Interviewer: What chemical problem does this site pose for an antibody?

Designer: The target is the cell division protein ZapA from Thiomicrorhabdus. The site is largely helical and mixes oily side chains with polar and charged ones, so a binder must displace water without leaving buried polar groups unpaired. All structures and outcomes here come from computation, not experiment.

Interviewer: The target sequence is: MLTLTLMDSTFEFDCEDHEREKLIEAATMLEDKLEQLPTMKDKNKVLMTALNICFDYLTLKEDTLAYTERLEGQIQQMMTQVASESEKDSA

The starting antibody Fv, with its heavy and light chains, is: VH: EVQLVQSGAEVKKPGSSVKVSCKASGGSFKDQRYSWVRQAPGQGLEWMGVIGPVFEYTNYAQKFQGRVTITADESTSTAYMELSSLRSEDTAVYYCARLRSPMLSRLGIEYWGQGTLVTVSS VL: NFMLTQPHSVSESPGKTVTISCTRSSGSIDPRNVQWYQQRPGSAPTTVIYDGDKRPSGVPDRFSGSIDSSSNSASLTISGLKTEDEADYYCQSVDTRLNTLVFGGGTKLTVL

Folding the sequences together gives this model.
């Protein structure tokens, strides 16, 4: 069982060991982001934190897609090089 | 077009406080972020702090923590910066600025005020 | 905390091209958090590049920004230099751990 306290709310979770570590890490991240807004009232603090997390997630998703596209281009170049070398070997 | 119009130049004595105003026009005021930046004579730009997108939230540069207070008044579309315990090294032009993004990690400035000279001398 | 290092001054002739560098001392430079500001003598700054390479409305396309991840730096490039480009230029980024704004030291551009 894992007990977490977030903004004066206490949660108790039954979880497997690998979920425990990830839940603790997620709670730590959330607490760190909430602490960036120490003077904001609770409702607005949660909403602005969630909005910023969603925005950062979408930013990461865009970065990952761009990286994947670069890798696909590099693989295409490598496949062209390999094909060229294979033609030399067959000939 | 958004315009930021600041209050006029001030001459202050050491130990006193100054409060500079910044009136926004030509766009929405609510839910925007406003920052203050100063520039001592012949020096570079120095960030002081920010308010918004909820006007309860402020974040101050460590150097000014405890001396600076940034506020906003929605009814007059005006942001304010108050700097207390003034010293001669606080002599600078003080700029208000409106940020491009409401996101906390995005502090790019879109619009600049004209600047307000604050001179601190005996 | 990190610093943004710019050359103190650069100069170039009208019609030529100049590049102003901005190197981040620690942590990876993020193009979404790189801005460039122009300040003519006696005037307030204005934004000439935001989000690394984007121009606000009214900024000529001879102003361009770029990021070099390998050198952890941003660059402002001004082509077709005009005498009106003579100004101080500041890069700016964000310490995302603290959500604080960091300015470079500024670069004086002289057009001779």
């Amino acid at each position: 069982m894992l007990t977490l306290t977030l903004m004066d709310s206490t949660f108790e979770f039954d979880c497997e060991d690998h979920e425990r570590e990830k839940l603790i890490e997620a709670a730590t991240m959330l607490e760190d982001k909430l602490e960036q807004l120490p003077t904001m009232k609770d409702k607005n603090k949660v909403l602005m934190t969630a909005l910023n997390i969603c925005f950062d997630y979408l930013t990461l998703k865009e970065d990952t897609l761009a990286y994947t596209e670069r890798l696909e281009g590099q693989i295409q170049q490598m496949m062209t090089q390999v094909a060229s070398e294979s033609e030399k070997d067959s000939a | 077009e958004v315009q930021l119009v600041q209050s006029g130049a001030e001459v202050k004595k050491p130990g006193s406080s100054v409060k500079v105003s910044c009136k926004a026009s030509g766009g929405s005021f609510k839910d925007q972020r406003y920052s203050w930046v100063r520039q001592a004579p012949g020096q570079g730009l120095e960030w002081m702090g920010v308010i918004g997108p909820v006007f309860e939230y402020t974040n101050y540069a460590q150097k000014f923590q405890g001396r600076v207070t940034i506020t906003a008044d929605e009814s007059t579309s005006t942001a304010y910066m108050e700097l207390s315990s003034l010293r001669s090294e606080d002599t600078a032009v003080y700029y208000c600025a409106r940020l491009r993004s409401p996101m906390l990690s995005r502090l790019g400035i879109e619009y600049w005020g004209q600047g307000t000279l604050v001179t601190v001398s005996s | 905390n990190f610093m943004l290092t710019q050359p103190h001054s650069v100069s170039e002739s009208p019609g030529k091209t100049v590049t102003i560098s901005c190197t981040r001392s620690s942590g990876s430079i993020d193009p979404r958090n790189v801005q460039w500001y122009q300040q003519r003598p006696g005037s307030a700054p204005t934004t000439v590049i935001y989000d690394g390479d984007k121009r606000p409305s009214g900024v000529p396309d001879r102003f361009s920004g770029s990021i070099d991840s390998s050198s952890n730096s941003a660059s402002l490039t001004i082509s077709g230099l005009k005498t009106e480009d003579e100004a101080d230029y500041y890069c700016q980024s964000v310490d995302t751990r603290l959500n604080t704004l960091v300015f470079g030291g500024g670069t004086k551009l002289t057009v001779l």

Numbering runs sequentially along each chain, not by an antibody scheme. Each trial is compared with the baseline, the best design so far. Does heavy Glu56Met, in CDR-H2, damage binding?

Designer: It does; predicted binding suffers. The replacement trades a negative charge for a nonpolar chain, but neither design has a reliable placement on the target, so contacts cannot explain the loss.

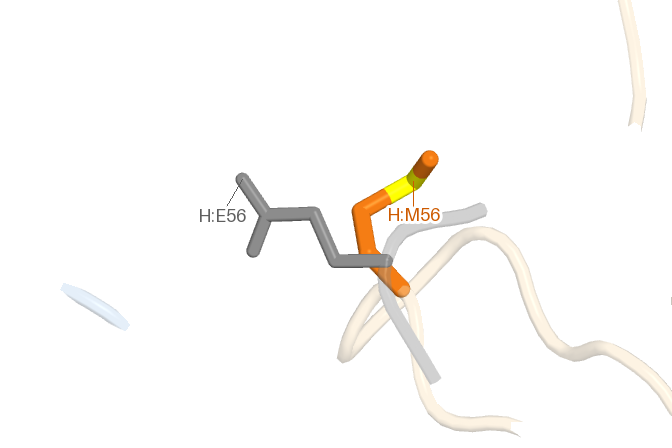
Heavy Glu56Met, with the old binder laid onto the new pose, the old side chain gray and the new orange; target residues, blue in close-ups, are too distant to appear here. The close-ups each come from a single predicted structure, whose polar contacts are dashed; the discussion ignores those that don't recur across predictions.

Interviewer: What does heavy Tyr57Arg do to the strength of the complex?

Designer: It is predicted to weaken it. An aromatic ring in CDR-H2 gives way to a flexible, positive side chain, and the binding geometry remains uncertain.

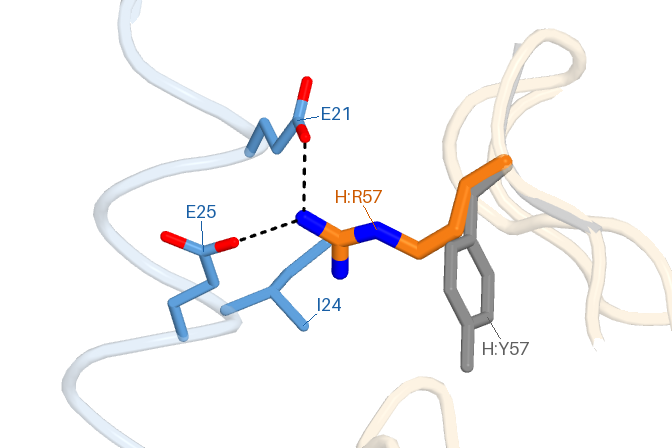
Heavy Tyr57Arg, with the old binder laid onto the new pose, beside target Glu21, Ile24 and Glu25.

Interviewer: What is the expected affinity change for heavy Tyr57Lys?

Designer: A decrease, again without a dependable pose. Both positive replacements fare worse than tyrosine, which suggests that the ring is useful or that the charge is unwelcome.

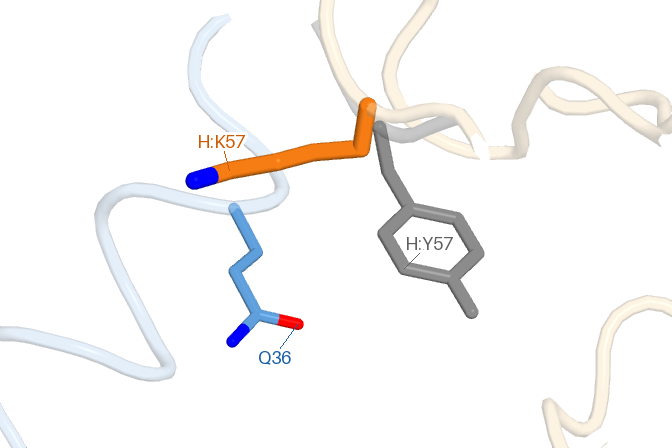
Heavy Tyr57Lys, with the old binder laid onto the new pose, beside target Gln36.

Interviewer: For heavy Pro53Phe, which way does binding move?

Designer: Neither way, by prediction. Exchanging a rigid CDR-H2 proline for a large aromatic residue leaves the placement unresolved, and the starting design remains the baseline.

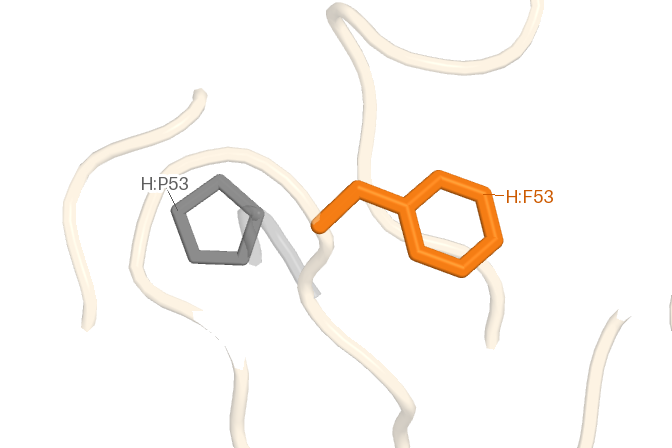
Heavy Pro53Phe, with the old binder laid onto the new pose and no target residue near enough to draw.

Interviewer: Do heavy Pro53Ala, heavy Leu104Ile and light Thr96His together damage binding?

Designer: They do; modelled binding suffers. They alter CDR-H2, CDR-H3 and CDR-L3 at once, with no trustworthy pose before or after, so no single replacement can be blamed.

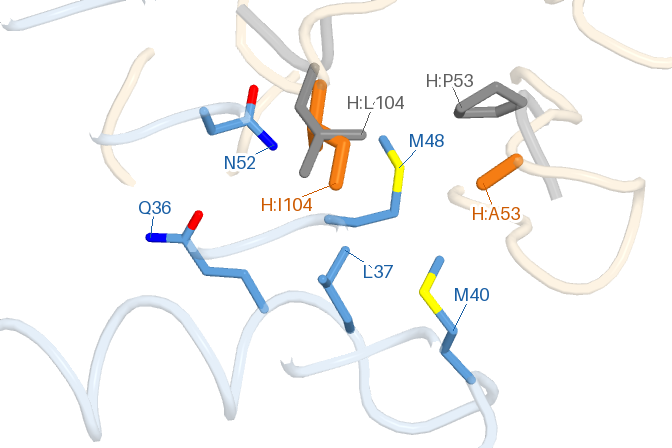
Heavy Leu104Ile and Pro53Ala, with target Gln36, Leu37, Met40, Met48 and Asn52.

Interviewer: What does heavy Arg33Met do to the strength of the complex?

Designer: It strengthens it greatly in the prediction, and this becomes the baseline. A credible pose now emerges, with the new CDR-H1 methionine grazing target Met48. So light a contact hardly explains so large a gain. The benefit may lie more in removing a charge that would be costly to bury beside a nonpolar surface.

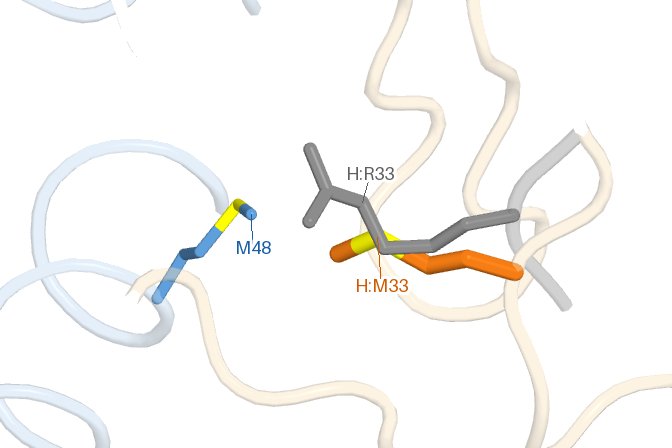
Heavy Arg33Met, with target Met48.

Interviewer: What affinity change is expected from heavy Asp31Thr?

Designer: None to speak of, so aspartate stays. Neither side chain keeps a contact with the target, which may be why this CDR-H1 charge matters little.

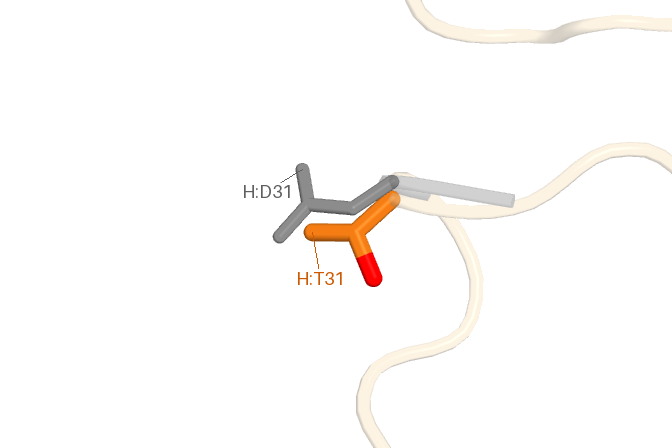
Heavy Asp31Thr, with no target residue close enough to show.

Interviewer: For heavy Lys30Arg, heavy Gln32His and light Asp30Gly together, which way does binding go?

Designer: Upward: predicted binding improves, and all three join the baseline. These CDR-H1 and CDR-L1 positions make no lasting target contact before or after, so contacts do not explain the gain. Loop shape or overall charge might contribute, but the credit belongs to the group.

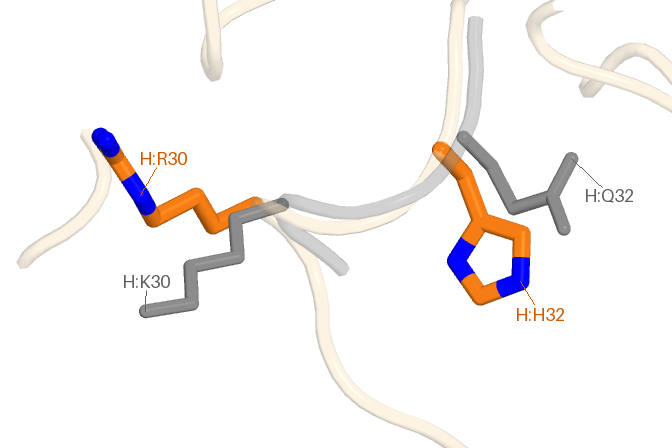
Heavy Lys30Arg and Gln32His, with no target residue within drawing range.

Interviewer: Assess whether heavy Leu104Gln damages binding.

Designer: It does; computed binding suffers. In CDR-H3, both residues rest against target Met48 and Asn52 and make a backbone hydrogen bond to that asparagine. Since the partners are unchanged, I can only infer that a polar amide suits the methionine less well than leucine's hydrocarbon does.

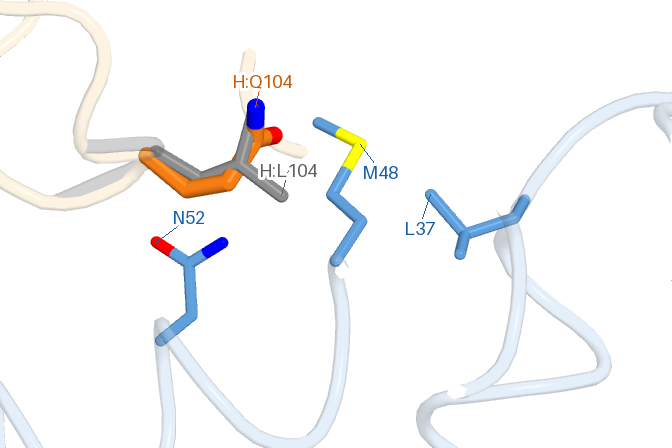
Heavy Leu104Gln, with target Leu37, Met48 and Asn52.

Interviewer: How does heavy Arg106Gly affect the strength of the complex?

Designer: It is predicted to weaken it. This CDR-H3 arginine lies against target Phe55, whereas glycine has no side chain to offer and loses the contact. Arginine's long chain and flat tip can cover an aromatic ring well, and glycine may also loosen the loop.

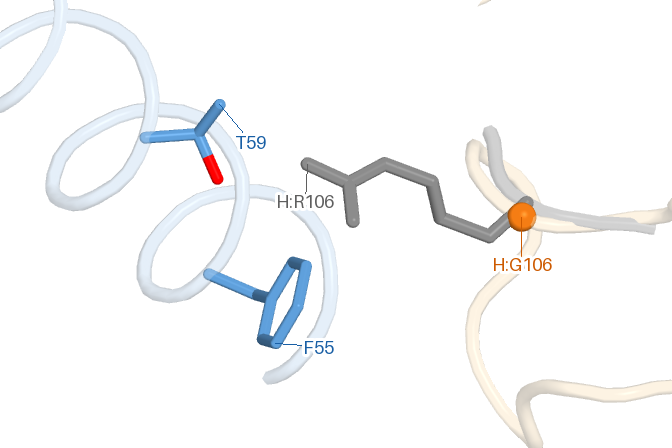
Heavy Arg106Gly, with target Phe55 and Thr59.

Interviewer: What is the expected affinity change for heavy Met103Val?

Designer: A decrease. Methionine in CDR-H3 spans target Leu51, Asn52 and Phe55, while valine keeps only the phenylalanine. Heavy Tyr57 also loses its packing against target Leu37. The short, branched valine probably lacks the reach to cover this stretch of helix.

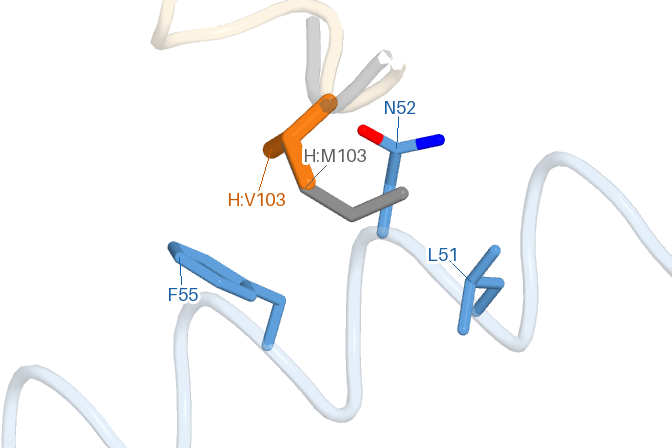
Heavy Met103Val, with target Leu51, Asn52 and Phe55.

Interviewer: For heavy Gly52Leu, what is the direction of any change?

Designer: Upward: modelled binding improves, and the leucine is carried into the baseline. Glycine makes no persistent contact from this CDR-H2 position, while leucine just reaches target Met48. It may add a little nonpolar cover or steady the loop.

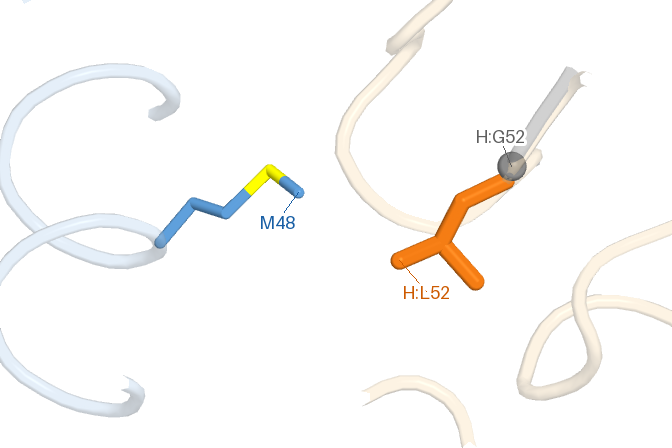
Heavy Gly52Leu, with target Met48.

Interviewer: Do heavy Tyr57Glu, Thr58Gln and Met103Tyr together damage binding?

Designer: They do; predicted binding suffers severely. In the baseline, heavy Tyr57 nestles against target Leu37, Pro38, Met40 and Met48, heavy Thr58 brushes target Pro38, and heavy Met103 covers target Leu51, Asn52 and Phe55. The variant has no reliable pose. A charge facing nonpolar residues and a rigid ring replacing methionine are both plausible causes, but this trial cannot separate the three replacements.

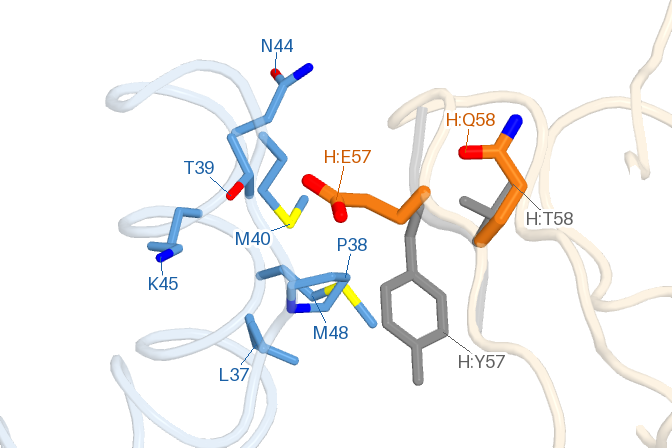
Heavy Tyr57Glu and Thr58Gln, with the variant laid onto the earlier pose, beside target Leu37, Pro38, Thr39, Met40, Asn44, Lys45 and Met48.

Interviewer: What does light Thr96Val do to the strength of the complex?

Designer: Nothing notable is predicted, and threonine stays. These similarly shaped residues both skim target Gln36 from CDR-L3, suggesting that the hydroxyl contributes little.

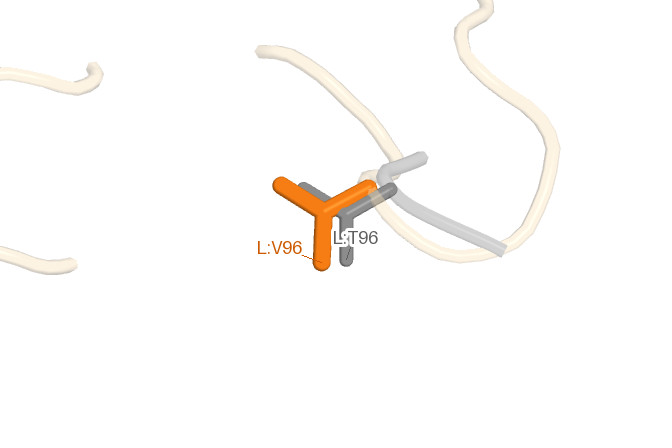
Light Thr96Val, with no target residue near enough to be drawn.

Interviewer: What affinity change is expected for heavy Met103Trp?

Designer: A decrease. Tryptophan keeps target Leu51 and Phe55 but loses Asn52, and a hydrogen bond that the current baseline makes from heavy Arg106 to target Thr59 disappears. With both smaller valine and larger tryptophan faring worse, methionine's slender, flexible shape seems to matter more than oiliness alone.

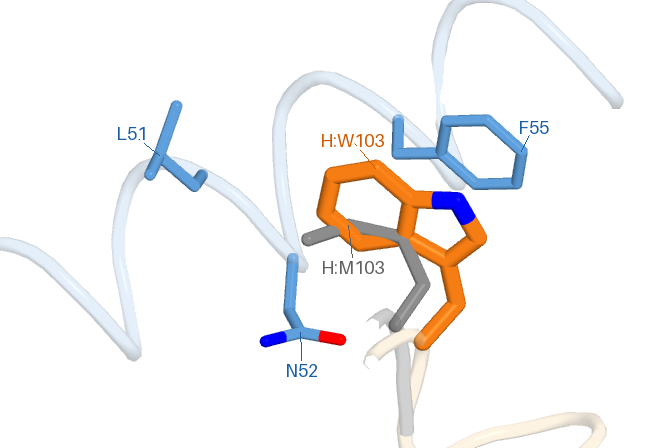
Heavy Met103Trp, with target Leu51, Asn52 and Phe55.

Interviewer: For heavy Arg106Phe, which way does binding move?

Designer: Sharply downward in the prediction. Arginine both leans on target Phe55 and hydrogen bonds to target Thr59; with phenylalanine, the antibody can no longer be placed with confidence. A ring could in principle pack here, but it cannot donate that bond. Together with the glycine result, this suggests a need for both reach and a polar, positive tip.

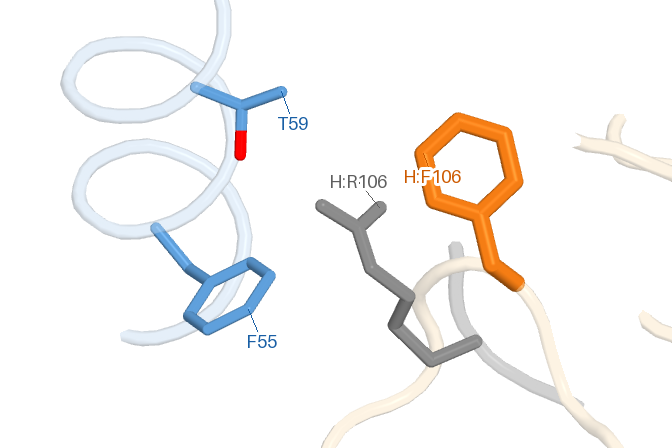
Heavy Arg106Phe, with the variant laid onto the earlier pose, beside target Phe55 and Thr59.

Interviewer: Assess whether heavy Arg100Pro damages binding.

Designer: It does; computed binding suffers greatly. Neither residue holds a contact with the target, yet heavy Arg106 loses its hydrogen bond to target Thr59. Proline restricts the backbone and lacks an amide hydrogen, so it may distort CDR-H3 and shift the residues that do make contact.

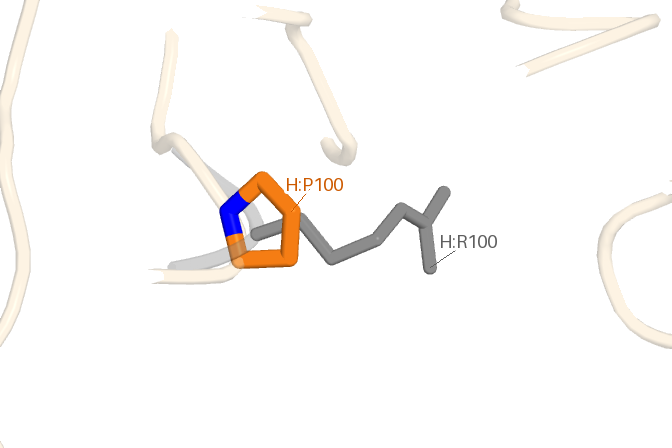
Heavy Arg100Pro, with no target residue close enough to appear.

Interviewer: What do heavy Phe55Leu, Tyr57Leu and Leu104Glu together do to the complex?

Designer: They are predicted to weaken it greatly, and the pose becomes uncertain. In the baseline, heavy Phe55 fits against target Asn44, Leu47, Met48 and Leu51, with a backbone hydrogen bond to that asparagine. Heavy Tyr57 covers the neighbouring target loop, and heavy Leu104 meets target Met48 and Asn52. Shrinking both rings while adding a charge probably disrupts this nonpolar cluster, though each replacement's share is unknown.

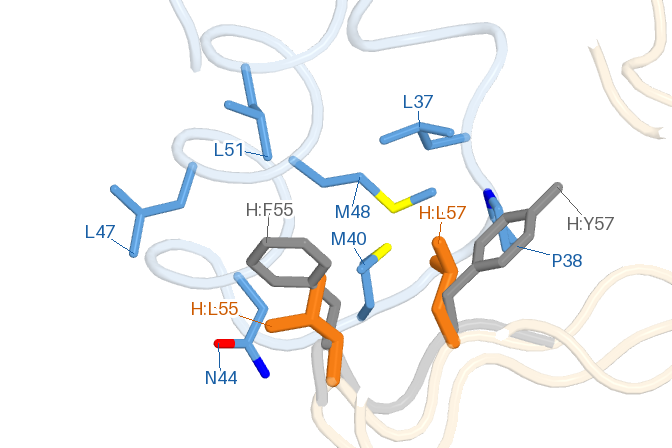
Heavy Tyr57Leu and Phe55Leu, with the variant laid onto the earlier pose, beside target Leu37, Pro38, Met40, Asn44, Leu47, Met48 and Leu51.

Interviewer: Which design is best overall?

Designer: The one carrying heavy Lys30Arg, Gln32His, Arg33Met and Gly52Leu with light Asp30Gly. Its predicted binding is far better than that of the start, and its modelled interface is moderately confident.

Its sequence is: VH: EVQLVQSGAEVKKPGSSVKVSCKASGGSFRDHMYSWVRQAPGQGLEWMGVILPVFEYTNYAQKFQGRVTITADESTSTAYMELSSLRSEDTAVYYCARLRSPMLSRLGIEYWGQGTLVTVSS VL: NFMLTQPHSVSESPGKTVTISCTRSSGSIGPRNVQWYQQRPGSAPTTVIYDGDKRPSGVPDRFSGSIDSSSNSASLTISGLKTEDEADYYCQSVDTRLNTLVFGGGTKLTVL

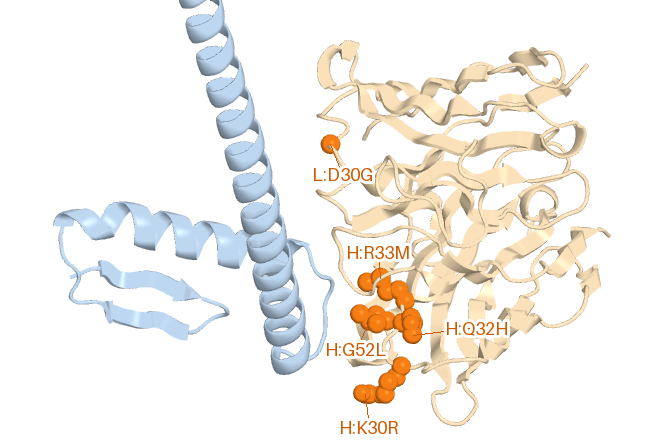
The whole final complex, with the target pale blue, the binder pale orange and the side chains that differ from the start as orange spheres.

Interviewer: What does this target want from a binder?

Designer: The predictions favor nonpolar cover around target Met48 and Leu51, supplied mainly by CDR-H2 and CDR-H3. That means aromatic rings at heavy positions 55 and 57, flexible methionine at heavy 103 and leucine at heavy 104, although heavy Phe55 is never replaced alone. At the edge of target Met48, they favor methionine over arginine at heavy 33 and leucine over glycine at heavy 52.

Polar contacts border that patch. Heavy Arg106 is favored where it can meet both target Phe55 and Thr59. The final model also has salt bridges from heavy Glu56 to target Lys41 and from light Arg32 to target Asp63, plus a hydrogen bond from heavy Ser105 to target Asp56, though no trial tests these in an established pose.

The predictions argue against charge at heavy 57, a polar side chain at heavy 104, a short branched or bulky aromatic residue at heavy 103, and giving up heavy Glu56 or Arg106. They also disfavor proline at heavy 100, where a residue with no steady contact of its own appears to help position the loop that meets the target.